# Design review: a minibinder against a DUF3846 domain-containing protein

## The starting design

The starting design was an 83-residue minibinder that laid its third helix across the strands and neighbouring loops of the target, a DUF3846 domain-containing protein from an unclassified Caudoviricetes virus. All structures here were computed, as was every judgement that a change strengthened, weakened or preserved binding; nothing was measured.

Target sequence: MTAQAKLLVVQPDGTAEVSTMNTDLATLKGIVGGFLEGLYAGDETFLLFNEEGKLKSLEPNHAADLVAADLVARNLGMKIAPWDVLAGPVIFCSVDEEGETRDVPGIALYAAAQLGLNLIEK

Starting binder sequence: MTLEELLRSPRGRRAVLRLARWAAVLERVRREHPGNPWVQRAVRREFRRIAFVLRLALEAGGDDRVDDVRMRPREQDLYRQPQ

Folding the sequences together gives this model.
């Protein structure tokens, strides 16, 4: 079964694309360039990225870091993100109770836009 | 892949046991703090993350290394509140 969801993908160069795509693991792994790791940025937003990104010398993703840090500050009242440094492409999405990848929350799109990312709709 | 098949590999078994231990912590913390909305939300997020990790393990046959302990919440992180 091929489920789809609206995802925000932020590249290390700051390119930010919003599109509906398949959420099968092969597609998600292809986007991040390797093995997946997932982590919450705040209450609703889930980040997918390459678990070995720093070990494989993937480019730091400062744009994704800024969006994620803003989401943590907004939703959890914390000033410090719980992750080290995001590297490589980063997917912003959500997760349902069965572990399936679902649509990126509106608050994540809002945070990205407010921080100045040019959200390209596809 | 079934859960039984996943448990046959050492990597799959470690992932499942780690998730089960964390789930037990989450249930205890949830029960001990029923009126704390920050705790309840943190526990809910963690159960969803466990479900995602299990999905990765089941679909990938245990070959995924999604269970890296870096950047994982610890029990103390479940109690965080805004300042």

At the centre, binder F52 rested on target F46 and L48, while binder R49 also touched F46 and binder L56 met target L25 and L36. Charged pairs surrounded this hydrophobic patch. Binder R41 and R45 formed salt bridges with target D43, binder R48 with target E97, and binder R55 with target E100. From helix 4, binder D64 paired with target K29, and binder R65 with target E51 and E52.

Each trial made substitutions in the binder and was compared with the parent sequence, meaning the best design up to that point.

## Trial 1: R44F and R55Y

The binder bearing R44F and R55Y was predicted to stick to the target far worse than the parent sequence. It could not be placed reliably. Binder R44, in helix 3, had made no lasting contact, but R55 had paired with target E100 and hydrogen-bonded to T101 and the backbones of T23 and G99. Tyrosine lacks arginine's charge and multiple donors, a plausible cause, although R44F may have contributed.

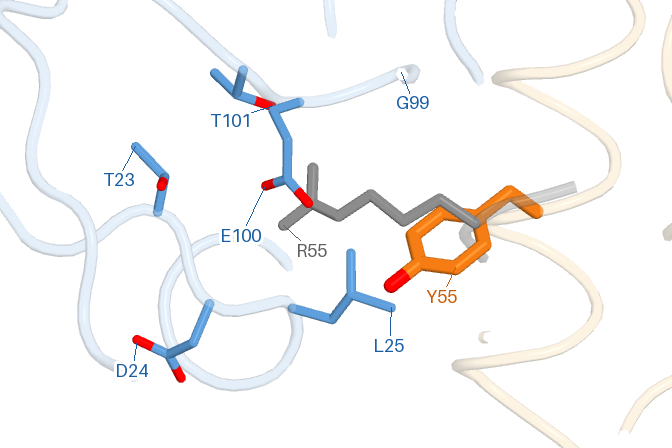
R55Y near target T23, L25, G99, E100 and T101, with the variant laid onto the earlier pose, the old side chain gray, the new one orange and target residues blue. Only one of the repeated predictions is pictured each time, with dashes for its possible hydrogen bonds; the description keeps to bonds found in a majority of the models.

## Trial 2: R45F and E59L

With R45F and E59L, the binder was computed to grip the target worse. Binder R45 had lain against target Y40 and L76 while pairing with D43, and binder E59, further along helix 3, had touched target L25. Both substitutions replaced a charge with a hydrophobic group, but without a dependable pose neither could be singled out.

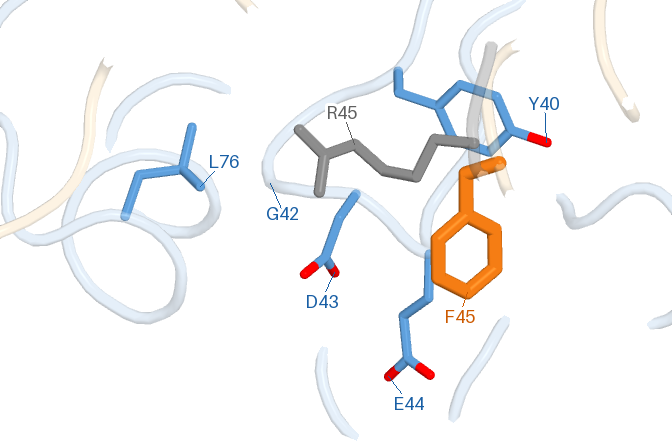
R45F beside target Y40, D43 and L76.

## Trial 3: F52N and R70W

Per the model, F52N with R70W probably lowered affinity sharply. No trustworthy complex emerged. Binder R70, in a loop, had only grazed target E37, whereas binder F52 had covered target F46 and L48. A small, polar asparagine would cover that hydrophobic surface poorly, making it the likelier culprit.

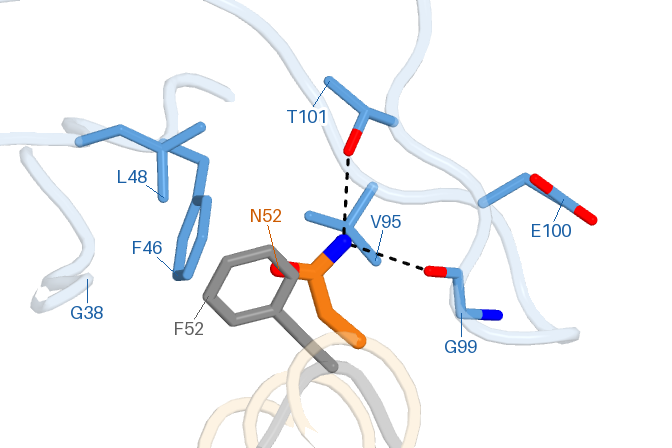
F52N among target F46, L48 and V95.

## Trial 4: R45W and R48Q

The binder carrying R45W and R48Q was expected to hold the target far less well than the parent sequence. Its placement was uncertain. The substitutions removed the charges that had paired with target D43 and E97. Binder R48 had also run along target V95 to E97 and hydrogen-bonded to the V95 backbone, which the shorter glutamine might not reach.

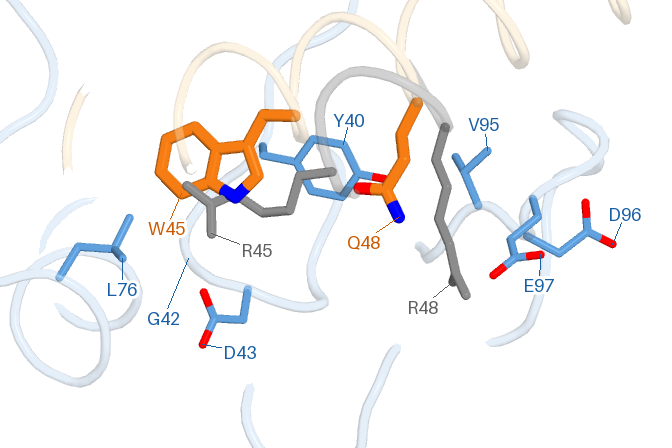
R45W and R48Q near target Y40, D43, V95 and E97.

## Trial 5: R45A and E59H

With R45A and E59H, predicted grip stayed about the same. Binder A45 gave up the salt bridge to target D43 but still touched D43 and Y40, and made a backbone hydrogen bond with Y40. Binder R49 also met target Y40, while binder H59 kept the contact with target L25. The charge at binder position 45 therefore seemed dispensable here, and the parent sequence was retained.

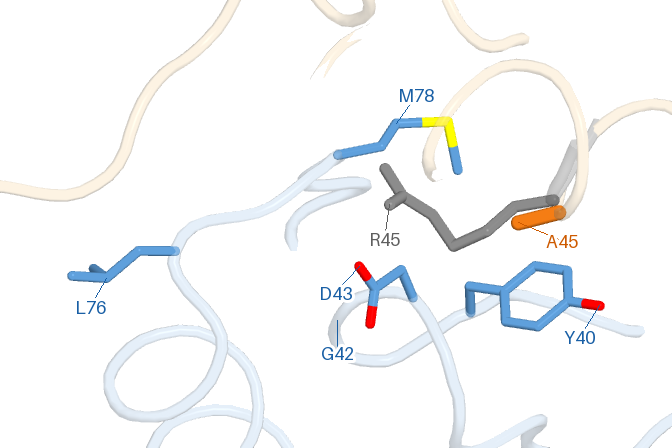
R45A beside target Y40 and D43.

## Trial 6: R45L and R72H

Per the model, R45L with R72H probably boosted affinity. Like alanine, binder L45 lost the salt bridge but lay against target Y40 and D43 with a backbone hydrogen bond to Y40; it also reached target E44. In the binder's loop, H72 touched target L39, where arginine had made no steady contact. Binder R49 gained contact with target Y40, and binder R70 paired with target E51. Either substitution could have supplied the benefit, and both were carried forward.

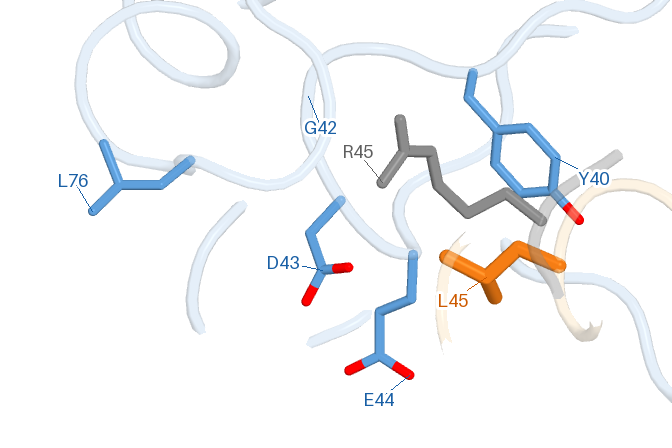
R45L near target Y40, D43 and E44.

## Trial 7: Q81Y

The binder bearing Q81Y was predicted to stick better than the parent sequence. Near the binder's C-terminus, glutamine had brushed target L76, and tyrosine only skimmed target G42 and K79, but the pose shifted. Binder R49 gained a hydrogen bond to the target G38 backbone, binder F52 reached target V95, and binder R55 hydrogen-bonded to target T101. In exchange, R55 left target T23 and L25, and binder L56 left target L36. The gain probably came from this reseating of helix 3, and Q81Y was kept.

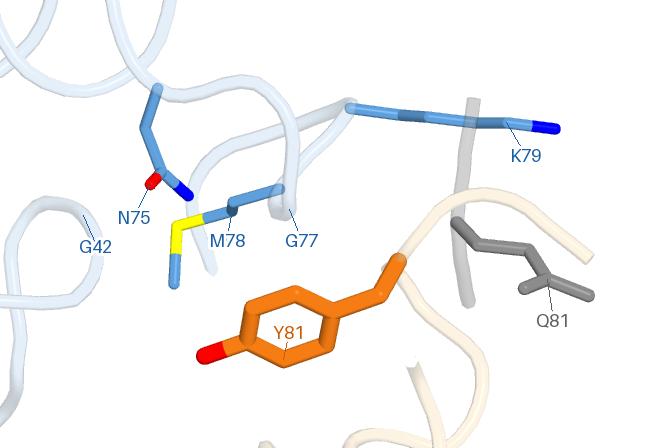
Q81Y near target G42, G77 and K79, with the old binder laid onto the new pose.

## Trial 8: F52L and A60W

With F52L and A60W, the binder was computed to grip far worse. No reliable pose was found. Binder F52 had spanned target F46, L48, V95 and G99, a surface that leucine might underfill despite being hydrophobic. Tryptophan could also have crowded the spot where binder A60, in helix 3, had lightly touched target L25.

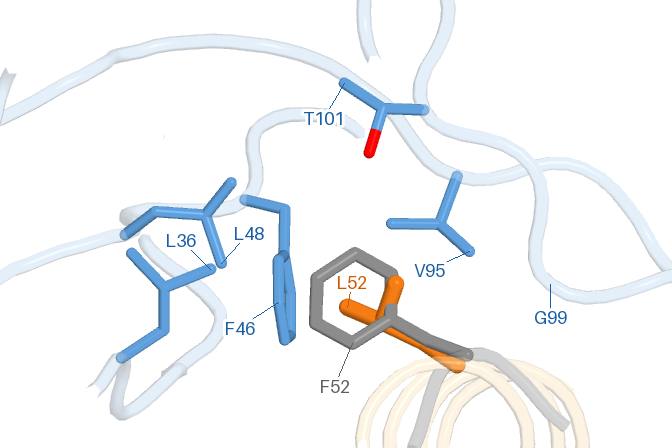
F52L facing target F46, L48, V95 and G99.

## Trial 9: R48K and D68R

Per the model, R48K with D68R probably reduced affinity. Binder K48 preserved arginine's contacts with target V95 to E97 and added a salt bridge to target E44. The larger disruption was in helix 4, where binder D68 had touched target L25 and F35, paired with K29 and made a backbone-to-backbone hydrogen bond with L36. Arginine there merely grazed target E51 and E52, and binder R70 lost its own backbone bond to target L36. Reversing the charge opposite target K29 was the more likely cause.

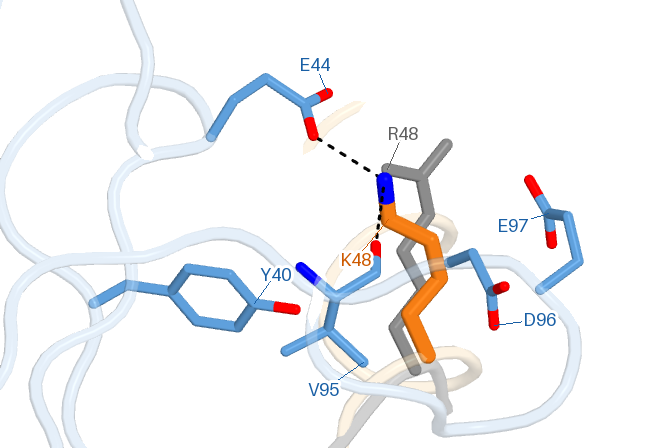
R48K near target E44, V95, D96 and E97.

## Trial 10: P34A and L45R

The binder carrying P34A and L45R was expected to bind less well than the parent sequence. Binder R45 kept leucine's contacts with target Y40 and D43 and restored the salt bridge, while binder loop position 34 made no steady contact as either residue. The pose shifted, however, separating binder R49 from the target G38 backbone, binder F52 from target V95, and binder E59 from the target L25 backbone. Losing a rigid proline might have altered how helix 3 was presented.

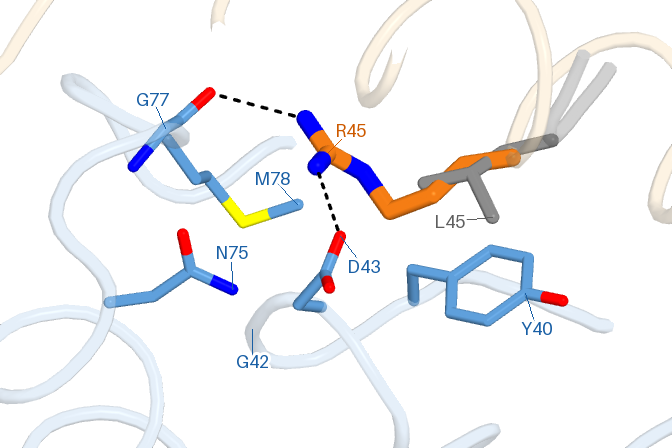
L45R beside target Y40, G42 and D43.

## Trial 11: R41W and R55E

With R41W and R55E, predicted grip became far weaker. The complex could not be modelled with confidence. Tryptophan could not replace binder R41's salt bridge to target D43. Glutamate at binder position 55 would face target E100 with a like charge and could not donate a hydrogen bond to the target G99 backbone. Either change could have been damaging.

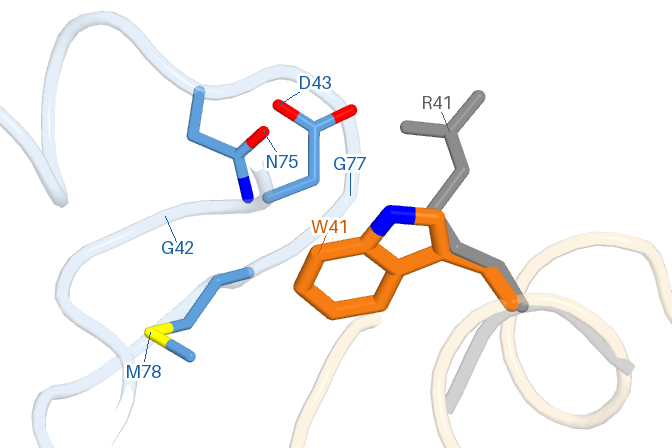
R41W near target G42 and D43, with the variant laid onto the earlier pose.

## Trial 12: R49S and F52L

Per the model, R49S with F52L probably lowered affinity greatly. Binder R49 had hydrogen-bonded to the target G38 backbone and leaned on F46, but serine only brushed target Y40 and F46. Binder L52 kept phenylalanine's contacts with target F46, V95 and G99 but fell short of L48. Binder D68 also lost its links to target K29 and L36. Shortening both central side chains apparently loosened the interface beyond their own neighbourhood.

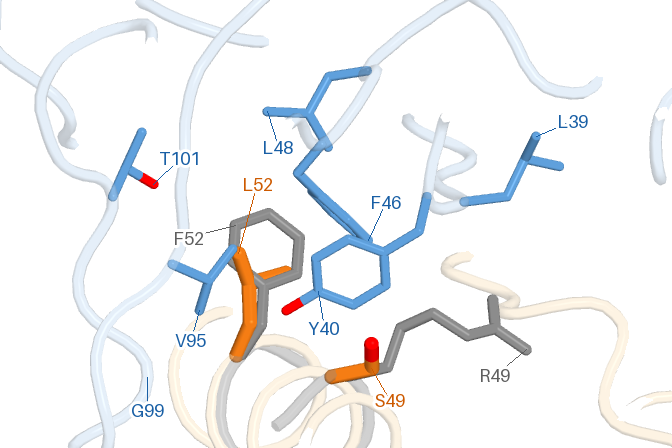
R49S and F52L near target Y40, F46, L48 and V95.

## Trial 13: D67K and R80H

The binder bearing D67K and R80H was predicted to stick worse than the parent sequence. Binder position 67, in helix 4, grazed target F35 before and after. In the binder's tail, R80 had rested on target P82, whereas histidine met target K79. These small changes did not clearly explain the decline.

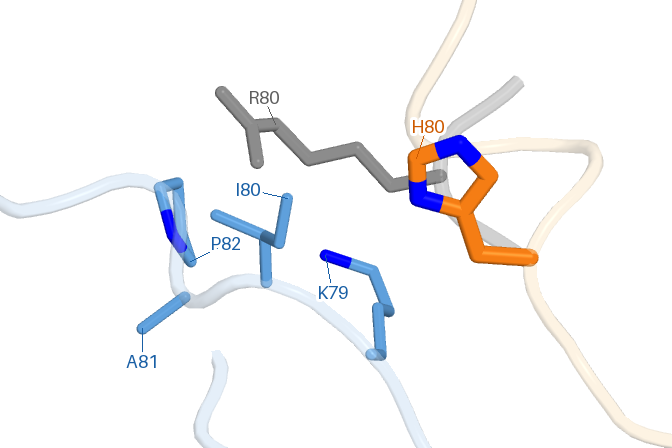
R80H near target K79, I80 and P82.

## Trial 14: L45R and V66I

With L45R and V66I, the binder was computed to grip better. Binder R45 again added a salt bridge to target D43 while keeping leucine's contacts with Y40 and D43. Binder position 66, in helix 4, made no steady target contact as valine or isoleucine, so any effect was probably indirect. Because L45R had also appeared in the weaker variant of trial 10, the salt bridge alone did not guarantee a gain. Both substitutions entered the parent sequence.

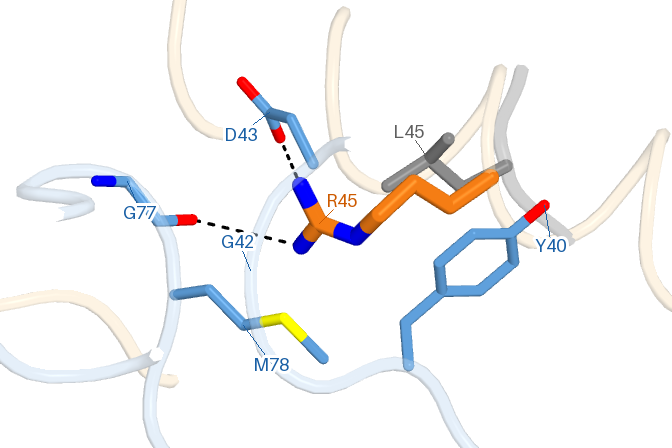
L45R facing target Y40 and D43.

## Trial 15: R55N and R80Y

Per the model, R55N with R80Y probably cut affinity sharply. Binder N55 still touched target G99 and hydrogen-bonded to E100, but lost arginine's salt bridge and its bonds to target T101 and the G99 backbone. Binder R80 had bonded to the backbones of target K79 and I80 and rested on P82; tyrosine lay against target M78 instead. Both positions lost polar anchoring, so either could have been responsible.

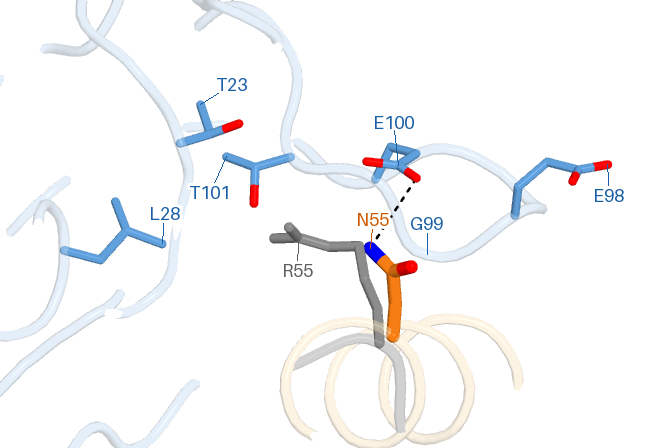
R55N beside target G99, E100 and T101.

## Trial 16: V29I and P34A

The binder carrying V29I and P34A was expected to hold far less well than the parent sequence. Neither binder position 29, in helix 2, nor loop position 34 contacted the target steadily before or after. Yet the pose moved, and binder R49, F52 and D68 lost contacts with target G38, V95 and K29, respectively. New contacts with target E98, L25 and L36 evidently did not compensate. The resemblance to trial 10 cast suspicion on P34A, though it was never tested alone.

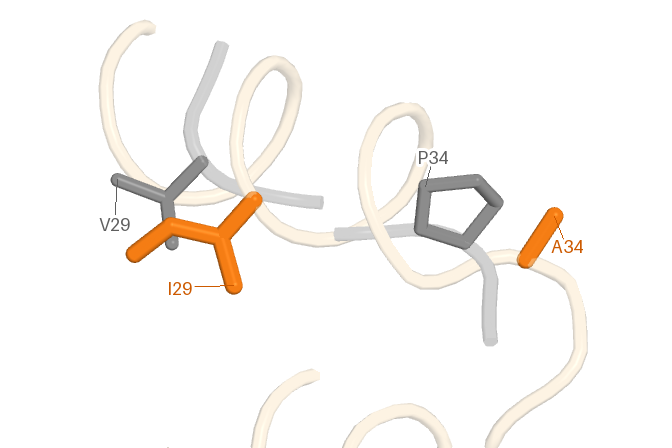
V29I and P34A, with no target residue close enough to be drawn.

## Trial 17: Q76E

With Q76E, the binder was predicted to grip far worse. This position in binder helix 5 made no steady target contact as either residue. The pose nevertheless shifted, with the same losses at target G38, V95 and K29, despite gains at target E98, E52 and E37. Added negative charge might suit this acidic target poorly, but direct contacts did not explain the effect.

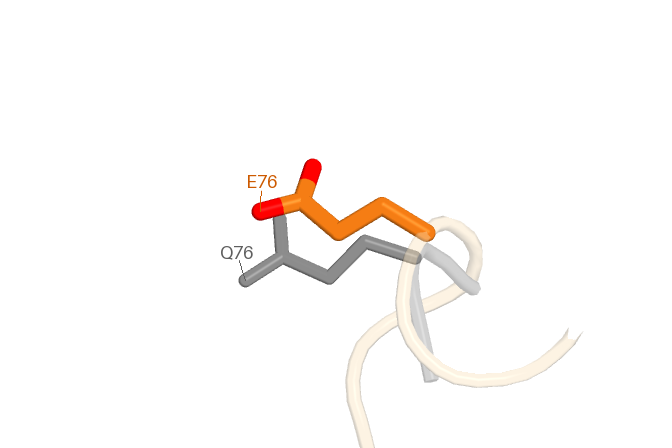
Q76E with the old binder laid onto the new pose and no target residue close enough to be drawn.

## The final design

The best design came from trial 14 and was predicted to bind far better than the start, with a confidently modelled interface. It carried V66I, R72H and Q81Y, with position 45 restored to arginine.

Final binder sequence: MTLEELLRSPRGRRAVLRLARWAAVLERVRREHPGNPWVQRAVRREFRRIAFVLRLALEAGGDDRIDDVRMHPREQDLYRYPQ

In this complex, binder H72 hydrogen-bonded to target E51, while binder W38, Y81 and P82 gathered around the target's L76–G77 loop.

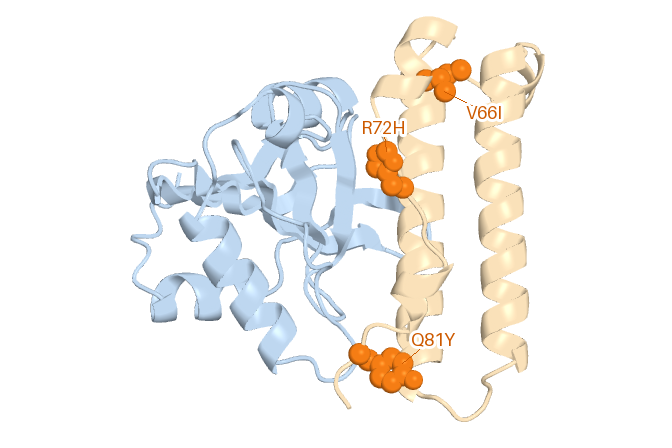
The whole final complex, with the target pale blue, the binder pale orange and side chains that differ from the start shown as orange spheres.

## What this target wants from a binder

The predictions favored a large aromatic side chain at binder position 52, covering target F46, L48 and V95, with long, positive side chains around it. Binder R55 served target G99, E100 and T101, binder R49 the target G38 backbone, binder R48 target V95 and E97, and binder R41 target D43. Binder position 45 was more flexible, accepting alanine, leucine or arginine, although both variants with an aromatic there fared poorly.

Beyond helix 3, the predictions favored aspartate at binder position 68 opposite target K29, backbone pairing with target L36, arginine at binder position 80 and tyrosine at 81. They disfavored variants that shrank binder F52 or R49, replaced R55, reversed the charge of D68 or removed P34, though each of those changes was made alongside another. Q76E was disfavored on its own. Substitutions away from the interface therefore also called for care, since predicted binding repeatedly fell when a shifted pose pulled binder R49 from target G38 and binder F52 from target V95.